Student: The target is a tetratricopeptide repeat protein from Planctomycetaceae: MTRREKLQQMLQDSPEDTFLLYGMAMDYASSQEWEPALATFDQVLSVDPGYVAAYFQKGQILARMDRIDDARSVLSEGIEVGRKVGEDHAVGEMTDFLQSL

The starting nanobody, numbered sequentially along its chain, is: EVQLVESGGGLVQPGGSLRLSCAASGGTDINSYFGWFRQAPGKEREFVAAILEDIGFAAYADSVKGRFTISADNSKNTAYLQMNSLKPEDTAVYYCAKISSGGKKDWGQGTLVTVSS

The predicted pose of the binder on its target:
């Protein structure tokens, strides 16, 4: 059973588990399946809008797709959310990455 | 039916390290989907780390990234939390959870970690 198949099976039982959804999105990203990865990170955010790591991951994927304006937009949103929820480490990482674009 | 026993808590100075263990027994679910959570006095229980060992995936709360490492040993049905560079803010009761099919969480009794000079 592949990594993706295992995650899909577990998500049938727990469809809103953000850890599993995040893992699925990361699996898509590792295979360079950018659009499914972005869509799955959006599922994470639909369940937990404060899941700051998902904004950072989307920003990095969008940048790799040469969608720089979209990357800046999602990173700016993630920085704002990270400040509200107190995730200072993630805010710093996204700020540094945004400045490099 | 699933029973979880945490161990490894204690008193440690800032900058120190501790290793927590969570041994699971009972149940028939063979996946290694474990989580660590913590609860400081007067605060709500918060997520620390989770692992799905079968696929080698782990995630961490922002406040512990780079300092804590979660691992699991499927053959022993045991999860671990290596905590380095401990800070007074890490003081809490640490709870292990095992997440089974259907999203059911089984909780341990908790182990106290105190970080104080």
């Amino acid at each position: 059973m592949t990594r993706r198949e295992k995650l899909q099976q577990m998500l049938q039982d727990s469809p809103e588990d953000t850890f599993l959804l995040y893992g699925m999105a990361m699996d898509y990203a590792s295979s360079q399946e950018w659009e499914p990865a972005l869509a799955t990170f959006d599922q994470v955010l639909s369940v937990d809008p404060g899941y700051v790591a998902a904004y950072f991951q989307k920003g990095q994927i969008l940048a790799r797709m040469d969608r720089i304006d979209d990357a800046r937009s999602v990173l700016s949103e993630g920085i704002e959310v990270g400040r509200k929820v107190g995730e200072d480490h993630a805010v710093g990482e996204m700020t540094d990455f945004l400045q490099s674009l | 039916e699933v029973q979880l026993v945490e161990s490894g808590g204690g008193l440690v100075q800032p900058g120190g390290s501790l290793r927590l263990s969570c041994a699971a027994s009972g149940g028939t679910d063979i996946n290694s989907y474990f989580g660590w959570f913590r609860q400081a006095p007067g605060k709500e229980r918060e997520f620390v780390a989770a692992i799905l060992e079968d696929i080698g995936f782990a995630a961490y709360a922002d406040s512990v990234k780079g300092r804590f490492t979660i691992s699991a040993d499927n053959s022993k049905n045991t999860a671990y939390l290596q905590m380095n560079s401990l800070k007074p803010e890490d003081t809490a009761v640490y709870y292990c959870a095992k997440i089974s099919s259907g999203g059911k969480k089984d909780w341990g009794q908790g182990t106290l970690v105190t970080v104080s000079s």

Tutor: All structures and outcomes here are computed by structure prediction, not measured.

Student: After I55N, is the binder predicted to attach better?

Tutor: No, far less well. I55, in the binder's CDR2 loop, lies against R3, K6 and L7 on a target helix. With asparagine there is no reliable pose. Leucine and the stems of arginine and lysine offer a greasy surface, which probably suits a short polar amide poorly.

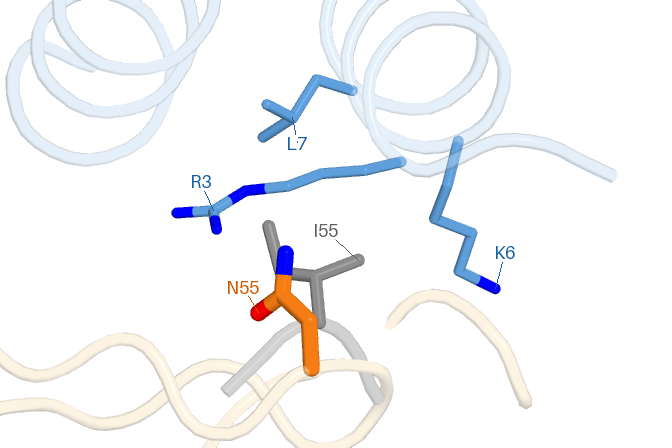
I55N beside target R3, K6 and L7, with the old side chain gray, the new one orange and target residues blue. Dashes in these pictures mark polar contacts in a single prediction; a bond that most other predictions lack is treated as absent in the text.

Student: Does Y33V compromise predicted binding?

Tutor: Yes, severely. The binder's Y33, in CDR1, touches target M10, D17, F19 and L20 and hydrogen-bonds to D17. The variant finds no dependable placement. Valine is hydrophobic, but presumably too short to cover that patch, and it has no hydroxyl.

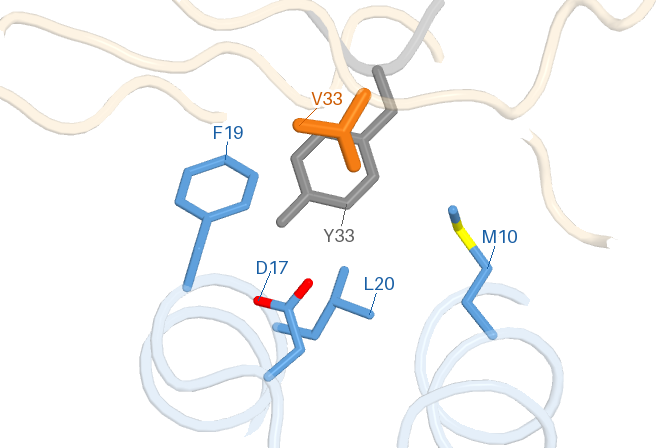
Y33V with target M10, D17, F19 and L20.

Student: Is D54Y predicted to be better, worse or a tie?

Tutor: Much worse. D54 in CDR2 forms a salt bridge with target K6, whereas the tyrosine variant has no convincing pose. Losing the negative charge, adding a bulky ring, or both could be responsible.

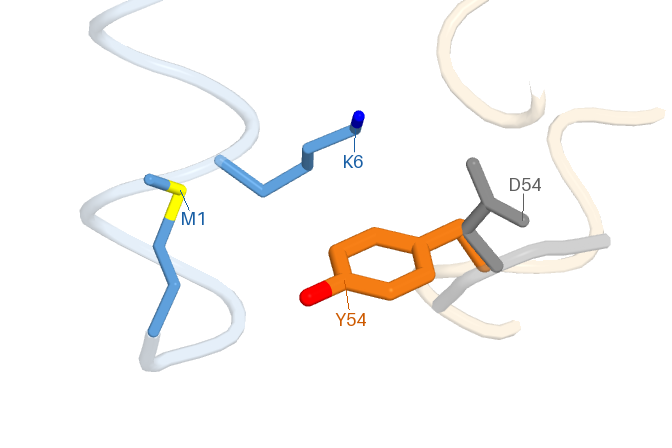
D54Y with target M1 and K6.

Student: What does I55L do to affinity?

Tutor: Predicted affinity increases, and this variant becomes the baseline. Leucine keeps the contacts with target R3, K6 and L7 and adds a backbone hydrogen bond to R3. Elsewhere, the backbone of binder I30 bonds to target K6, and that of binder G102 to target D13 and S14. A differently branched side chain of the same size may let the loops settle more closely.

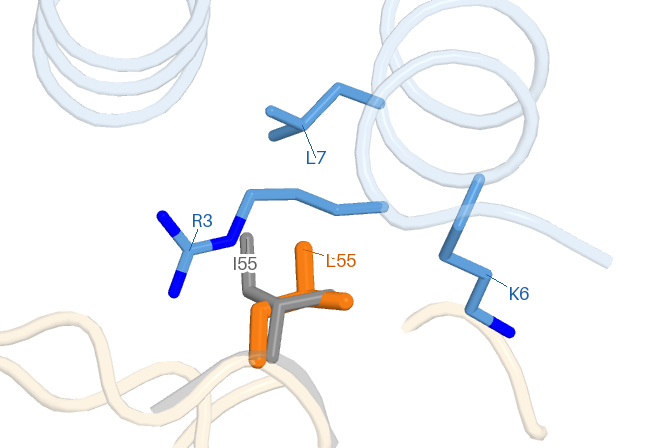
I55L with target R3, K6 and L7.

Student: After G56P, how well should it bind?

Tutor: Probably better, so the proline joins the baseline. Both residues only graze target R3, but binder L52 now reaches target L7. Proline restricts the backbone and may hold CDR2 in a useful shape.

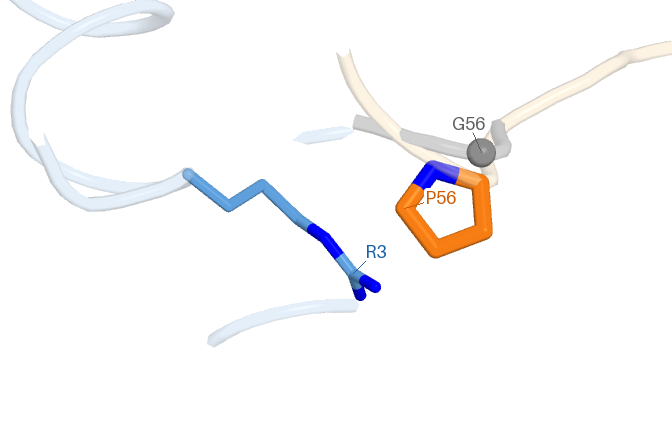
G56P with target R3.

Student: Does L55Y improve attachment in the prediction?

Tutor: No, it weakens it greatly. The binder adopts a different pose, with Y55 against target S30 instead of R3, K6 and L7. The ring may be too large for the spot leucine fills.

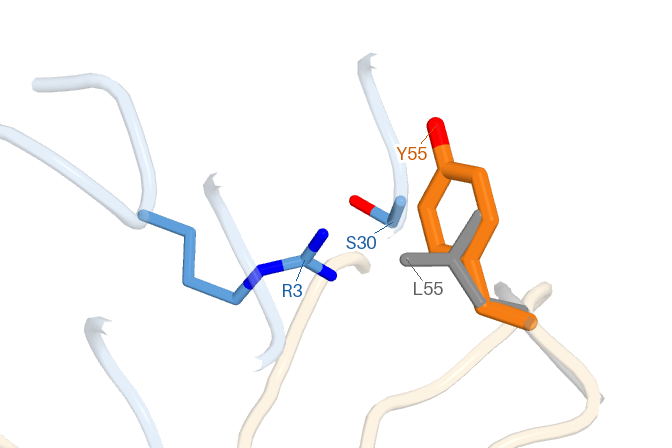
L55Y with target R3 and S30.

Student: Is D54E+L55I+G103Q expected to compromise binding?

Tutor: No, it's a predicted improvement, and all three enter the baseline. D54 has no consistent target contact by this stage, and neither does E54. I55 keeps target R3 and L7 and the backbone bond to R3, but loses K6, while binder L52 loses L7. In CDR3, G103 only brushes target S14, whereas Q103 rests against D17. That contact may help, but no single change can take the credit.

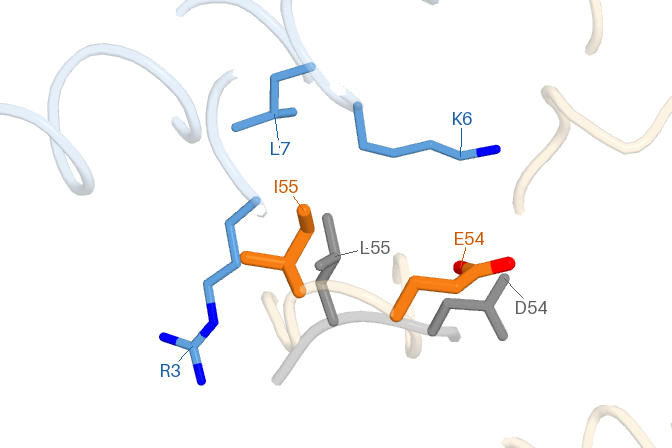
L55I and D54E with target R3, K6 and L7.

Student: How would you tag the prediction for N31M: better, worse or tie?

Tutor: Worse, by a wide margin. N31 in CDR1 hydrogen-bonds to target K6 and touches M10. With methionine the pose becomes uncertain, plausibly because the longer, nonpolar side chain cannot replace that bond.

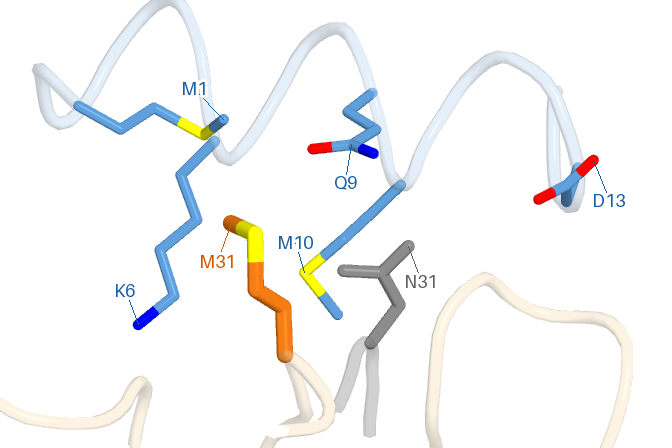
N31M with target K6, Q9, M10 and D13.

Student: How does Y33G affect affinity?

Tutor: Computed affinity falls sharply, and no trustworthy pose remains. In the baseline, Y33 bonds to target D17 and covers F19 and L20. Glycine has no side chain for either job.

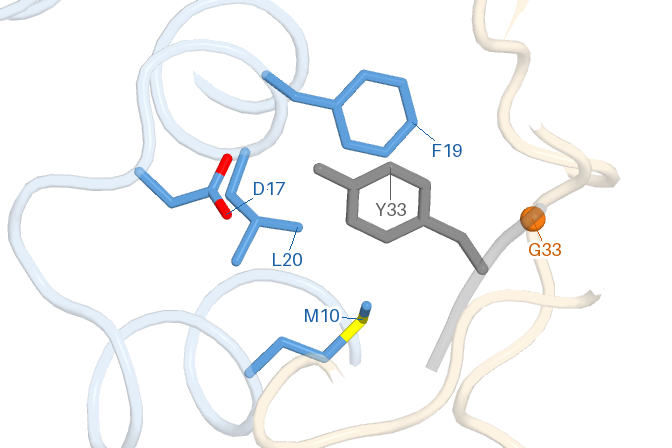
Y33G with target M10, D17, F19 and L20.

Student: How well should it bind after I55R?

Tutor: Probably far less well. I55's contacts with target R3 and L7 give way to an unresolved pose. Arginine would bring a positive charge near target R3 and K6. Together with asparagine and tyrosine, it suggests this spot prefers a medium-sized aliphatic residue.

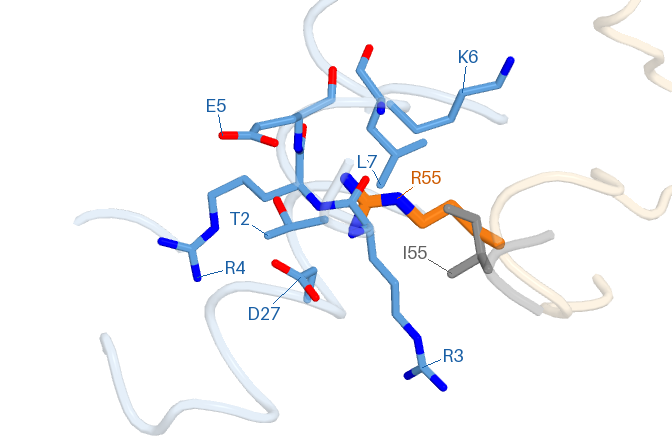
I55R with target residues including R3, R4, K6 and L7.

Student: Is the binder expected to attach better with A58G?

Tutor: No, much less well, with no reliable pose. A58 in CDR2 hardly touches target F19, so contacts don't explain it. Glycine may loosen the backbone between binder F57 and A59, which both meet F19 in the starting design.

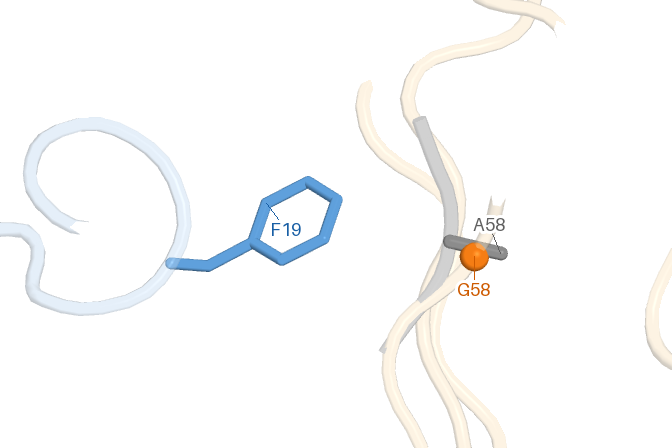
A58G with target F19.

Student: Does I51N compromise modelled binding?

Tutor: Yes, heavily, and the binder has no clear placement. I51 also only skims target F19. This position usually faces into a nanobody's core, so a polar residue could disturb the support for CDR2.

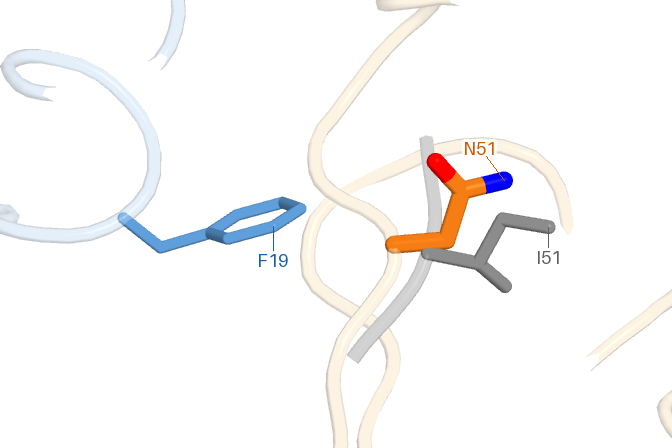
I51N with target F19.

Student: Is the prediction for Y33D better, worse or tied?

Tutor: Far worse. Tyrosine's contacts with target D17, F19 and L20 are replaced by no dependable pose. Aspartate could repel D17, but valine and glycine also fare badly without a charge, so losing the ring and its hydroxyl is the likelier common cause.

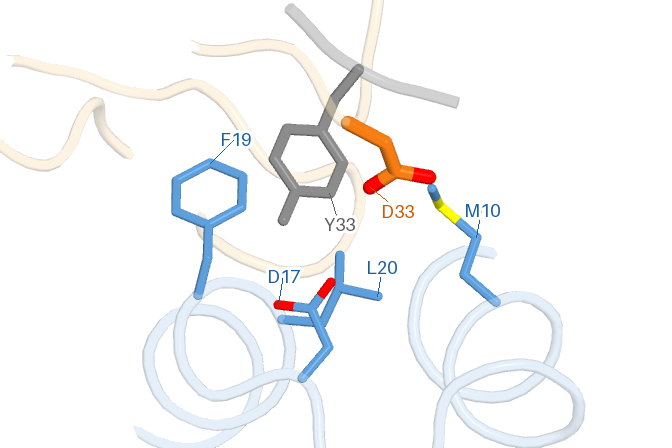
Y33D with target M10, D17, F19 and L20.

Student: What is the effect of Y33L+F57I+S100Y on affinity?

Tutor: Predicted affinity drops steeply, with no credible pose. The variant removes two rings that meet target F19: Y33, and F57, which also lies against target Y22 and G23. It adds a ring in CDR3, where S100 scarcely reaches target S14. Losing Y33 could be enough, but the three effects can't be separated.

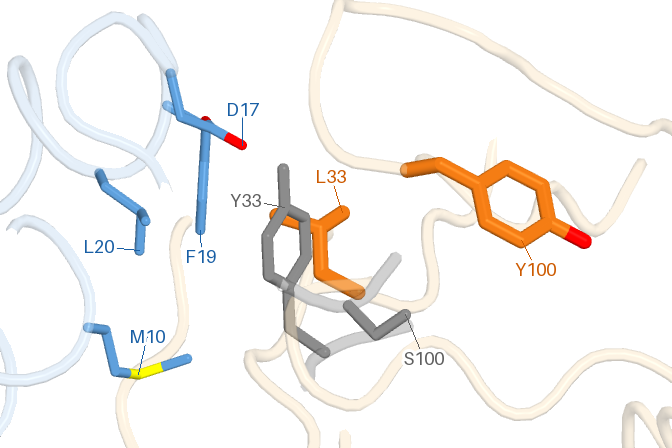
Y33L and S100Y with target M10, D17, F19 and L20.

Student: After Q103L, how well is it likely to bind?

Tutor: Probably much less well. Q103 sits against target D17, and with leucine the pose is in doubt. This polar, acidic target loop seems to accommodate an amide, or the earlier glycine, more readily than a greasy side chain.

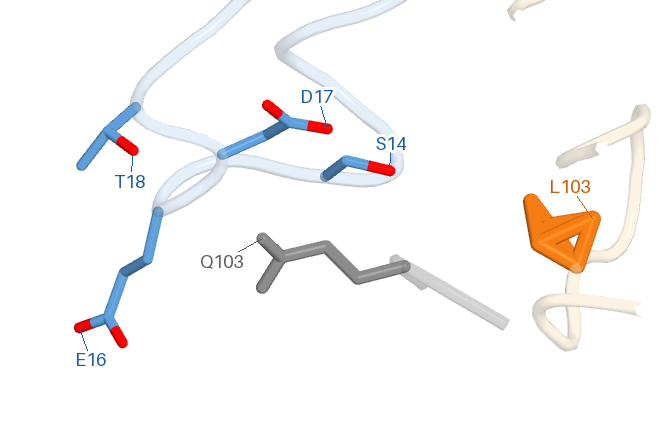
Q103L with target S14, E16, D17 and T18.

Student: Does S101L make the modelled binder attach better?

Tutor: No, far less well. Serine and leucine at this CDR3 position both touch target D13, so the contact alone doesn't explain it. A carboxylate may prefer a small hydroxyl neighbour to a hydrocarbon that shields it from water.

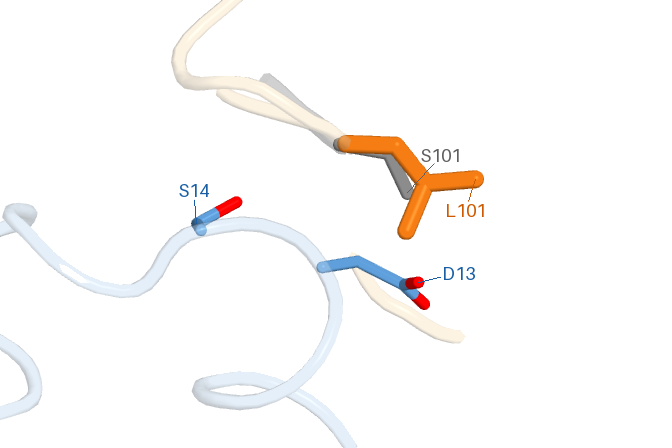
S101L with target D13 and S14.

Student: Is S101V predicted to compromise binding?

Tutor: Yes, plainly, though not as drastically as leucine. Valine also keeps the contact with target D13. Both lack serine's hydroxyl, and valine's smaller size may account for the milder penalty.

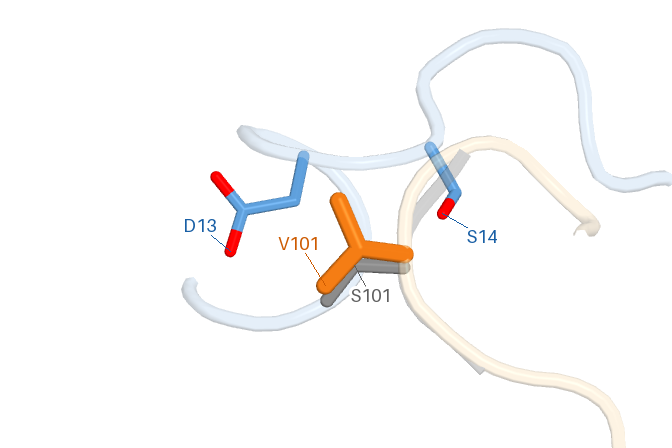
S101V with target D13 and S14.

Student: Which predicted tag fits N31V: better, worse or tie?

Tutor: Worse, and greatly so. N31's bond to target K6 and contact with M10 give way to an uncertain pose. Valine is close to asparagine in size yet suffers as methionine does, which points to the amide as what matters.

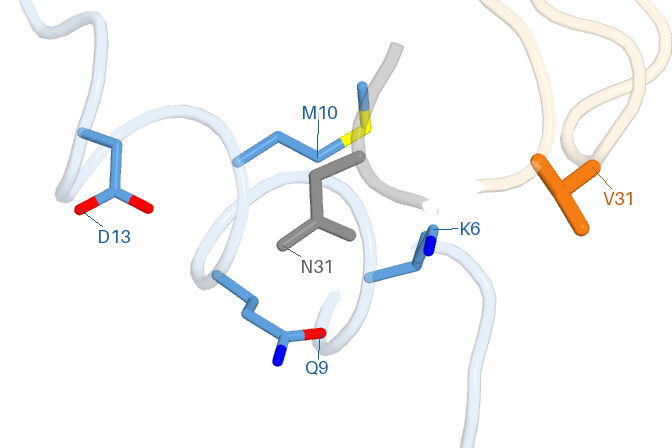
N31V with target K6, Q9, M10 and D13.

Student: What does L52I do to affinity?

Tutor: Computed affinity increases, and the change is kept. Isoleucine touches target M10 and F19, just as leucine does. The gains are elsewhere: binder N31 meets target Q9, Y33 regains M10, and E54 reaches K6. Branching nearer the backbone may subtly reseat the neighbouring residues.

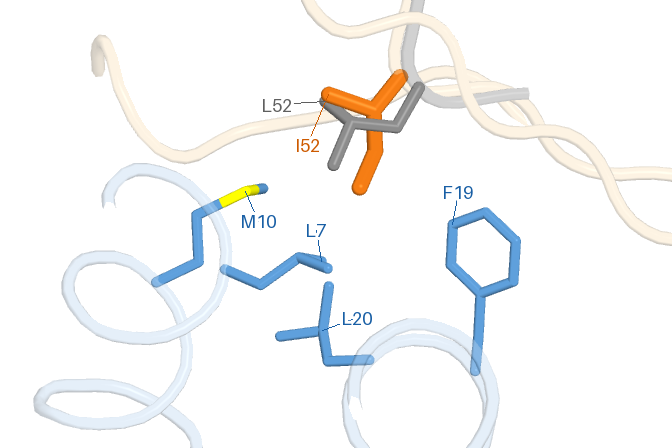
L52I with target L7, M10, F19 and L20.

Student: Which design is best overall?

Tutor: That last variant, predicted to bind far better than the start, with a confidently modelled interface. It carries L52I+D54E+G56P+G103Q, with position 55 back at isoleucine.

Its sequence is: EVQLVESGGGLVQPGGSLRLSCAASGGTDINSYFGWFRQAPGKEREFVAAIIEEIPFAAYADSVKGRFTISADNSKNTAYLQMNSLKPEDTAVYYCAKISSGQKKDWGQGTLVTVSS

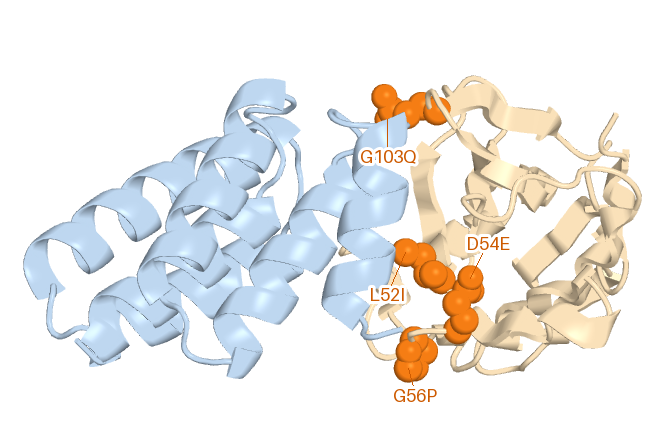
The final complex, with the target pale blue, the binder pale orange and side chains that differ from the start as orange spheres.

Student: So what does this target want from a binder?

Tutor: The predictions favor hydrophobic cover for the target's helices, centred on F19. Binder Y33 spans target M10, F19 and L20 while bonding to D17. Binder I52 meets M10 and F19, A50 and A59 flank F19, and F57 extends from F19 to Y22, G23 and M26. Position 55 suits isoleucine or leucine against target R3, K6 and L7.

Around that patch, they favor polar partners. In the final model, binder N31 bonds to target K6 and D13, E54 forms a salt bridge with K6, S101 bonds to D13, and Q103 rests on D17. The backbones of binder I30 and G102 add hydrogen bonds. Framework D62 bonds to the target backbone at D88, H89 and A90 despite the like charge of nearby E87, though no variant tests it.

They also favor keeping I51, P56 and A58, which probably shape CDR2. They argue against shrinking Y33, putting tyrosine at 54, placing polar, charged or aromatic residues at 55, and making 31, 101 or 103 hydrophobic.